# Nanobody substitutions against transcription elongation factor GreA

The target is transcription elongation factor GreA from Betaproteobacteria, possibly a single domain of it.

Target sequence: MEGKLSAAQIIDPTQLDAGGKVVFGATVDLEDENSGDAVTYQIVGEDEADLKQGLINVSSPIARALIGKEEGDTAEVQAPGGVRRYEVVAVRYI

Starting nanobody, numbered sequentially along the chain: QVQLVESGGGLVQAGGSLRLSCTASGYTSSLYRRAWYRQAPGKERELVAAIYRDGYTVYADSVKGRFTISRDNTKNTVSLQMDSLKPEDTAVYYCNARSYSYSLGEIEDFWGQGTQVTVSS

The predicted pose of the binder on its target:
Amino acid sequence: MEGKLSAAQIIDPTQLDAGGKVVFGATVDLEDENSGDAVTYQIVGEDEADLKQGLINVSSPIARALIGKEEGDTAEVQAPGGVRRYEVVAVRYI
Amino acid sequence: QVQLVESGGGLVQAGGSLRLSCTASGYTSSLYRRAWYRQAPGKERELVAAIYRDGYTVYADSVKGRFTISRDNTKNTVSLQMDSLKPEDTAVYYCNARSYSYSLGEIEDFWGQGTQVTVSS
């Protein structure tokens, strides 16, 4: 159930039943509902994570809050300053 | 595209009330944020209130407790109820909507023409 996608699982953006669901490999455009600030993350494997480049580990709290969400959903993430609320603005498969 | 049509501006005495309305038409299903901004002479345009698709609302500190943003999804209309108006609220008020454009790969802002609100002392 949990874990990295295996090399045998190929995610092809053109073949996904799209409609904007967040999955491993997706790029997600978010807007913080309080500040209005935008941020973009791509969900990647543990070895590829780099927050400075917007690459978040699939097992991280923010990625887990995003998986399964779709455009128009709200994701809530616990952060040091409290719960952050994000609008899922767009989901892209690049 | 998206067109925003706003109404409800005018002249009102201090302590009075006014209700602004903004109806969206066109491709509105991707709008995730509706907002009101205002611009007084000699000042920058500032956010007054916003409402997100999930109903979460944000207000400028200067209007909290006096202004209320609300939404009627059946008419694609967003309203700003402005109570306890002060001369400092005098400004041109602009309706705003945000969406994401997949064809452009970017967030888009749409603006109404603006409506004057004047609060006399």

All structures here are computed rather than measured, so every effect on binding is a prediction.

## Y32→F/Y52→R

The binder with Y32→F/Y52→R should bind more avidly than the starting design. In CDR1, F32 gives up the tyrosine's hydrogen bond to target E31 but still rests against E31, E87 and V89. In CDR2, R52 replaces another hydrogen bond to E31 with salt bridges to target E31 and E87 and a hydrogen bond to the D32 backbone.

Elsewhere, binder R98 gains a hydrogen bond to the target G36 backbone, while binder R33 loses its salt bridge to E31 and binder R53 leaves target G72. A positive charge plausibly suits this acidic patch, though neither substitution is tested alone. The variant becomes the template, the best design so far and the basis for further substitutions.

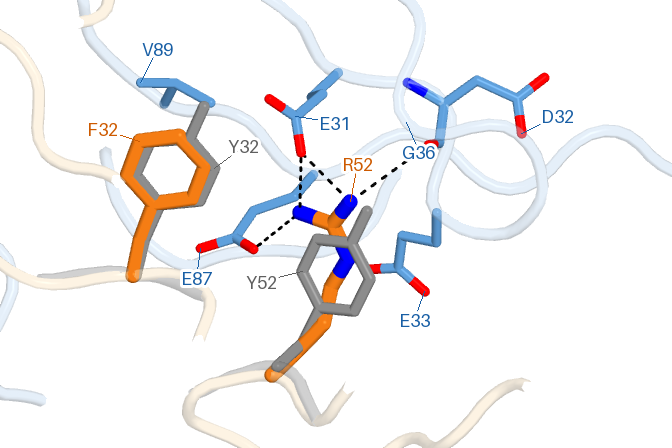
Y52→R and Y32→F near target E31, D32, E87 and V89, with the old binder overlaid on the new pose, old side chains gray, new ones orange and target residues blue. In every panel, a dashed line is a polar contact in that particular model; the text goes by what most predictions agree on, which may be fewer bonds.

## Y27→R/V58→I

Once Y27→R/V58→I is introduced, the binder is predicted to become much weaker. Y27 in CDR1 has no persistent contact with the target, and V58 in CDR2 touches target N34. The variant cannot be placed reliably on the target, and these sparse contacts do not explain why. The template stays.

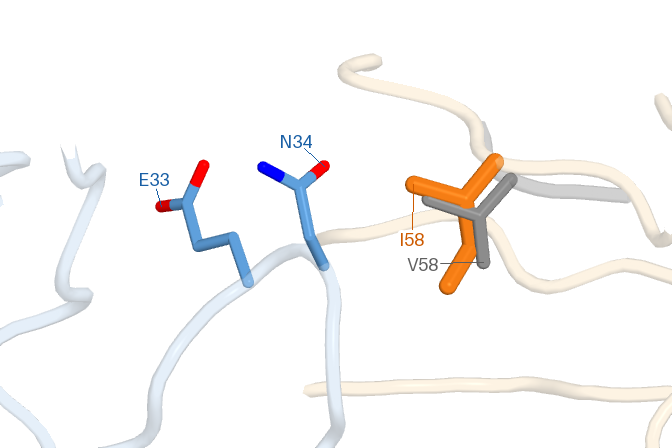
V58→I beside target E33 and N34.

## Y56→F/I107→H

As a result of Y56→F/I107→H, much of the predicted affinity is lost. Y56 in CDR2 lies against target E33, N34 and R85 and hydrogen-bonds to N34, a bond that phenylalanine's side chain cannot make. I107 in CDR3 only grazes target E31, A38 and V89. The missing hydroxyl may matter, but the variant has no dependable pose in which to check this. Both substitutions are dropped.

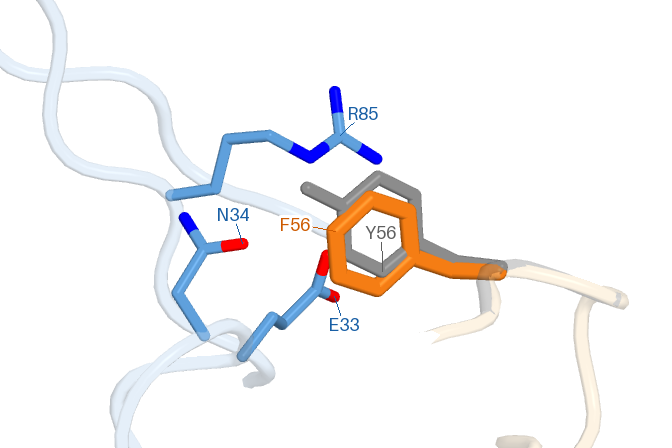
Y56→F near target E33, N34 and R85, with the variant overlaid on the earlier design's pose.

## S29→N/R53→N

The S29→N/R53→N pair sharply reduces predicted affinity. S29 in CDR1 makes no lasting target contact, whereas R53 in CDR2 forms salt bridges with target E71 and E87. Asparagine is shorter and neutral, so losing those charge pairs is the likelier cause, although the variant's position on the target is uncertain. The template is kept.

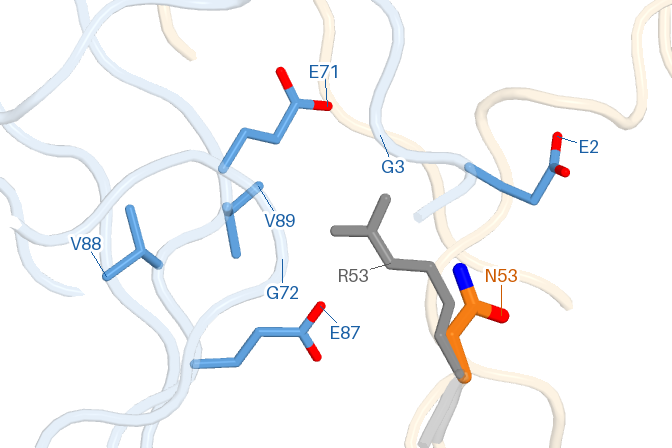
R53→N near target E71, G72 and E87, with the variant overlaid on the earlier design's pose.

## Y27→T/D54→S

The expected effect of Y27→T/D54→S on affinity is strongly beneficial. Position 27 has no stable target contact with either side chain. In CDR2, D54 holds a negative charge close to target E33, while the neutral S54 just brushes target E33 and T74. Binder R53 also regains its contact with target G72. Relief of charge repulsion is a reasonable explanation, though the two substitutions arrive together. This variant becomes the template.

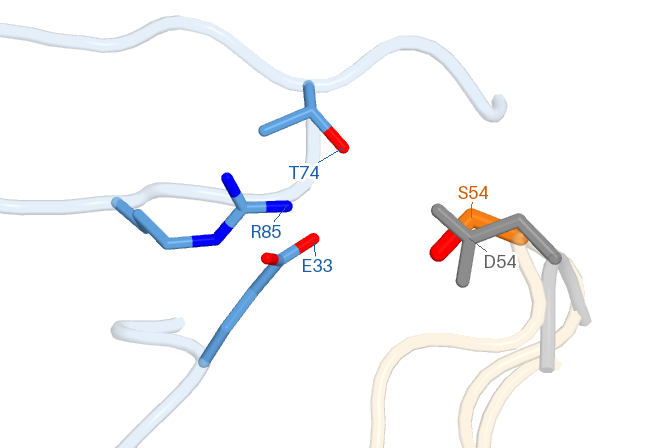
D54→S beside target E33, T74 and R85.

## S54→D/Y56→H

The binder with S54→D/Y56→H should bind far less avidly than the template. D54 hydrogen-bonds to target T74 but brings the negative charge back beside E33. H56 keeps the tyrosine's contact with target E33 and its hydrogen bond to N34, yet the smaller ring no longer lies against N34 and R85. Repulsion and reduced coverage could both contribute, and neither substitution is retained.

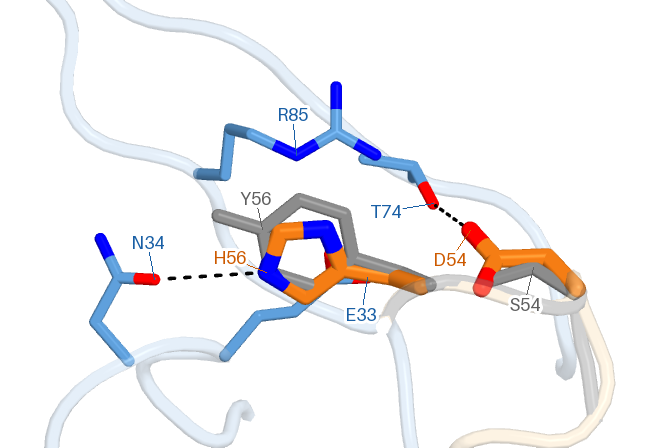
Y56→H and S54→D among target E33, N34, T74 and R85.

## S54→D/R98→F

With S54→D/R98→F in place, the binder is expected to become much weaker. R98 in CDR3 lies against target E31, forms a salt bridge with it and hydrogen-bonds to the G36 backbone. Phenylalanine can supply neither polar interaction, and D54 again adds an acid where serine sits near target E33. No reliable pose emerges, perhaps because both changes worsen the charge match. The template stands.

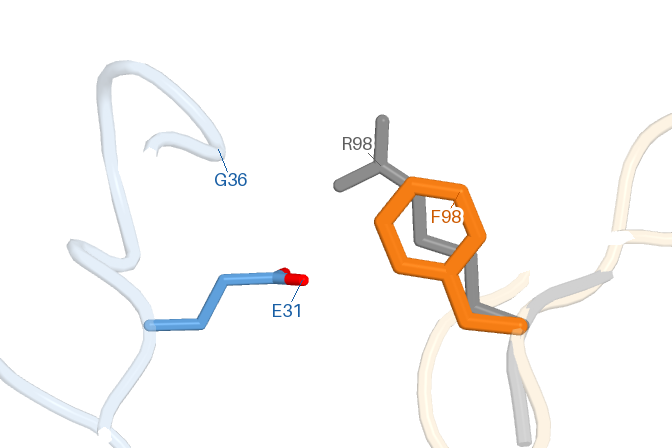
R98→F near target E31 and G36, with the variant overlaid on the earlier design's pose.

## F32→M/Y56→G

Predicted affinity falls steeply as a result of F32→M/Y56→G. Flexible methionine replaces the flat ring that covers target E31, E87 and V89. Glycine removes the whole side chain that meets target E33, N34 and R85. The loss of both aromatic surfaces may be why no convincing complex is found, but their shares cannot be separated. The variant is set aside.

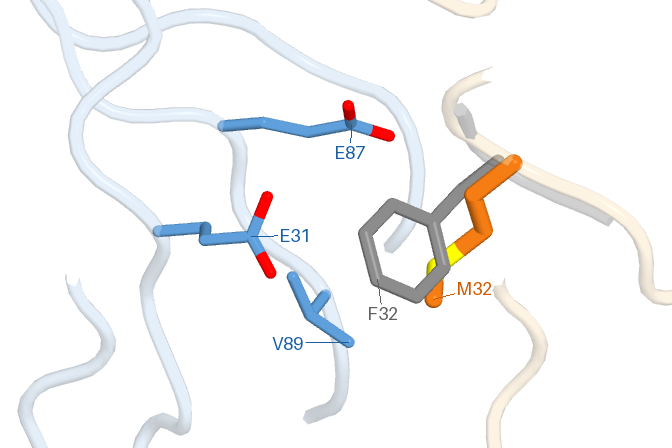
F32→M near target E31, E87 and V89, with the variant overlaid on the earlier design's pose.

## F32→R/Y102→F

The F32→R/Y102→F pair greatly reduces computed affinity. Arginine might seem suited to target E31 and E87, but binder R52 already pairs with both, and F32 also provides a nonpolar face for target V89. In CDR3, Y102 rests on target A90 and R92 and hydrogen-bonds to E71 and the V91 backbone, and phenylalanine lacks its hydroxyl. With the variant's placement uncertain, either change could be responsible. The template is unchanged.

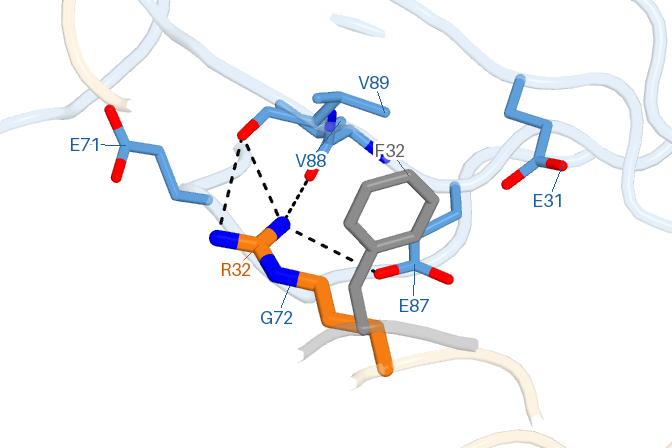
F32→R near target E31, E71, E87 and V89.

## T27→Y/Y100→F

The predicted effect of T27→Y/Y100→F on affinity is beneficial. Position 27 returns to its starting tyrosine, still without a persistent target contact. In CDR3, F100 gives up the hydrogen bond from Y100 to target D29, keeps its contacts with D29, V89 and A90, and now also lies against R92.

A nonpolar ring may sit better on V89, A90 and the aliphatic part of R92, though position 27 could contribute indirectly. Because T27 proves dispensable, the earlier gain probably owes more to D54→S. The variant becomes the template.

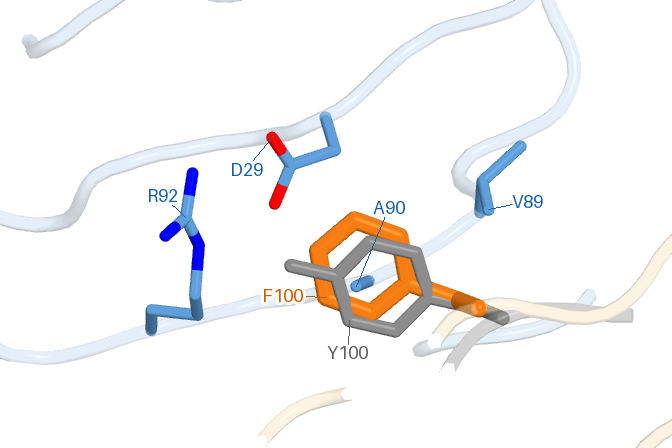
Y100→F against target D29, V89, A90 and R92.

## V58→H/F100→Q

The binder with V58→H/F100→Q should bind much less avidly than the template. Histidine puts a larger, polar ring where valine touches target N34. Glutamine replaces the ring spanning target D29, V89, A90 and R92 with a flexible amide, probably a poorer cover for this partly nonpolar patch. The variant gives no trustworthy pose to confirm that, and it is not carried forward.

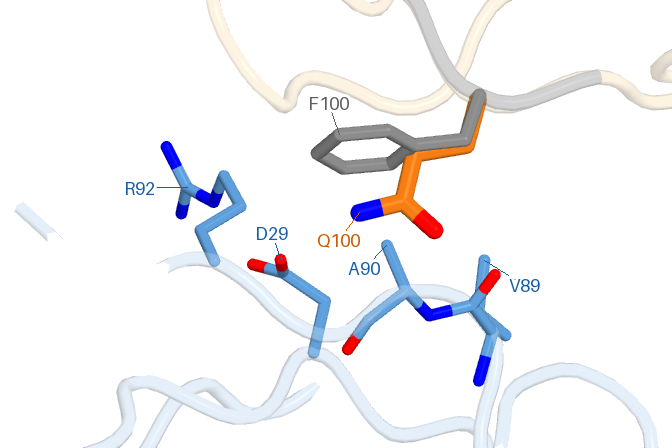
F100→Q near target D29, V89, A90 and R92, with the variant overlaid on the earlier design's pose.

## S54→R/Y56→D

Once S54→R/Y56→D is introduced, the modelled binder becomes far weaker. Where S54 only skims target E33, R54 reaches G72 and D73 and hydrogen-bonds to T74. D56 gains a salt bridge to target R85, but it gives up the tyrosine's ring contacts and hydrogen bond to N34 and places a negative charge near E33. Binder I107 also loses contact with target E31.

The new interactions apparently do not make up for these costs, and an acid beside E33 again accompanies a loss. The template stays.

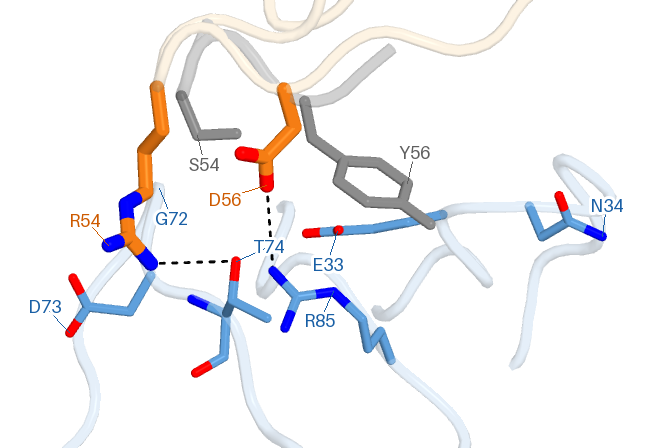
Y56→D and S54→R among target E33, N34, G72, D73, T74 and R85.

## R53→L/Y102→F

As a result of R53→L/Y102→F, a large part of the computed affinity is lost. R53 lies along target E71 and G72, forms salt bridges with E71 and E87, and hydrogen-bonds to the V89 backbone. L53 holds no lasting contact at all. F102 stays on target A90 and R92 but lacks the hydrogen bond to E71, so both substitutions remove a partner of that glutamate. Binder R98 and I107 also fit less closely against target E31. The lost polar network is the probable cause, and both substitutions are dropped.

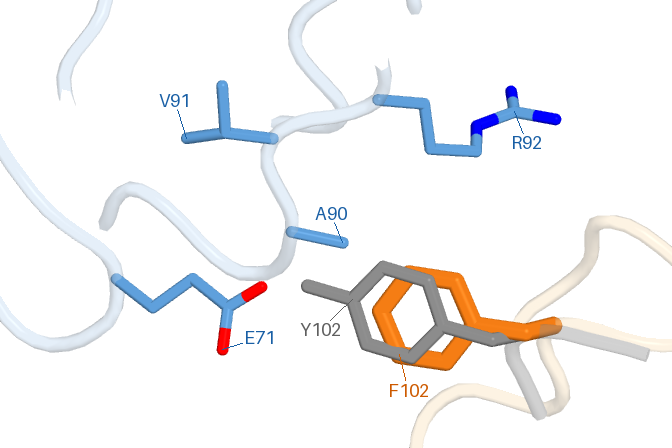
Y102→F near target E71, A90, V91 and R92.

## R52→K/Y56→N

The R52→K/Y56→N pair is predicted to reduce affinity severely. Lysine keeps the charge, but its single amino group may not bridge target E31, E87 and the D32 backbone as arginine's broad guanidinium does. Asparagine can hydrogen-bond but has no ring to lay across target E33, N34 and R85. These remain inferences, since the variant's binding mode is unresolved. The template is kept.

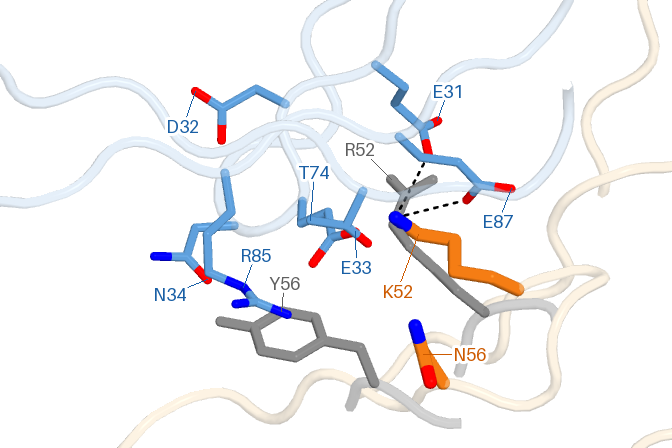
R52→K and Y56→N near target E31, D32, E33, N34, R85 and E87.

## R33→M/R98→F

The expected effect of R33→M/R98→F on affinity is strongly detrimental. R33 in CDR1 has only marginal contact with target E31, while R98 makes a salt bridge to it and a hydrogen bond to the G36 backbone. Both positive charges disappear from this acidic region, and the variant cannot be positioned with confidence. R98→F has now accompanied large losses with different partners, which suggests that this arginine matters. The template stands.

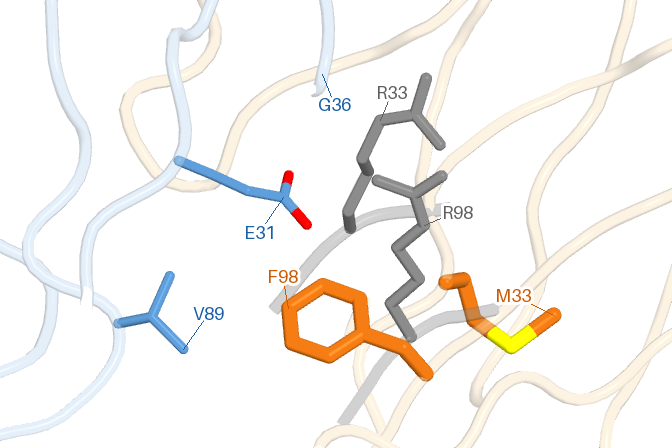
R98→F and R33→M near target E31, G36 and V89, with the variant overlaid on the earlier design's pose.

## R53→Y/Y102→D

The binder with R53→Y/Y102→D should bind far less avidly than the template. Tyrosine cannot reproduce the salt bridges from R53 to target E71 and E87. Aspartate removes the ring lying on target A90 and R92 and could bring a negative charge near E71. No dependable complex is obtained, plausibly because attraction to E71 gives way to repulsion. Neither substitution is retained.

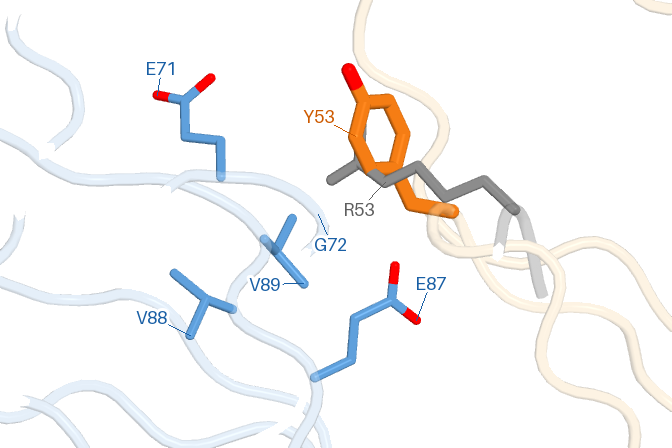
R53→Y near target E71, G72, E87 and V89.

## R52→K/Y56→Q

With R52→K/Y56→Q introduced, the binder is predicted to become much weaker. Glutamine reaches farther than asparagine but still lacks the ring that meets target E33, N34 and R85. Lysine again replaces the arginine linking target E31, D32 and E87. The pose is uncertain, and because R52→K appears only alongside a change at Y56, its own cost is unknown. The template is unchanged.

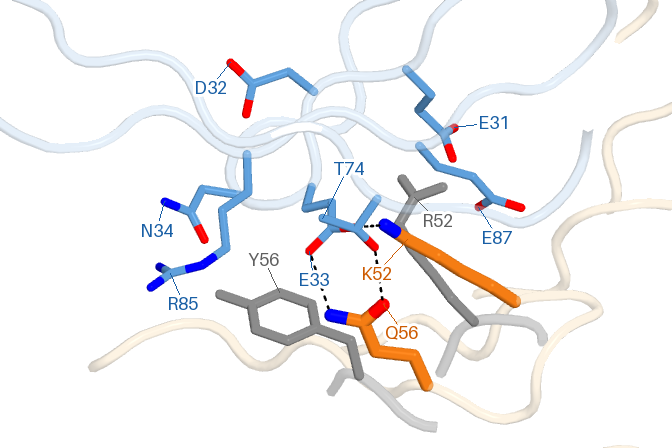
R52→K and Y56→Q near target E31, D32, E33, N34, R85 and E87.

## The best design and what the predictions favor

The best design is the template reached with T27→Y/Y100→F. It differs from the start by Y32→F/Y52→R/D54→S/Y100→F, has a confidently modelled interface and is predicted to bind far more tightly.

Final sequence: QVQLVESGGGLVQAGGSLRLSCTASGYTSSLFRRAWYRQAPGKERELVAAIRRSGYTVYADSVKGRFTISRDNTKNTVSLQMDSLKPEDTAVYYCNARSFSYSLGEIEDFWGQGTQVTVSS

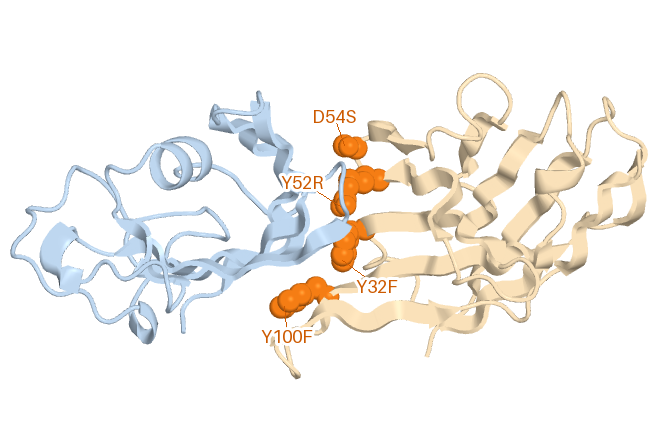
The whole final complex, with the target pale blue, the binder pale orange and side chains that differ from the start as orange spheres.

The site is a largely acidic face of target strands and their adjoining loops. The predictions favor arginines at binder positions 52, 53 and 98, which pair with target E31, E71 and E87 and also reach the target backbone.

Around these, they favor aromatic rings. Phenylalanine suits binder positions 32 and 100, both of which touch target V89. Tyrosine suits positions 56 and 102, where the side chain combines surface contact with a hydrogen bond to target N34 or E71, respectively. A small, neutral serine suits position 54, while binder V58 and I107 add peripheral contacts with target N34 and E31.

Since every variant carries paired substitutions, these preferences are inferred. The predictions argue against acids near target E33, against replacing the central arginines, and against trading the rings for smaller or more flexible side chains. Extra positive charge is no guarantee either, as the variants adding arginine at binder position 27, 32 or 54 are all predicted to bind much more weakly.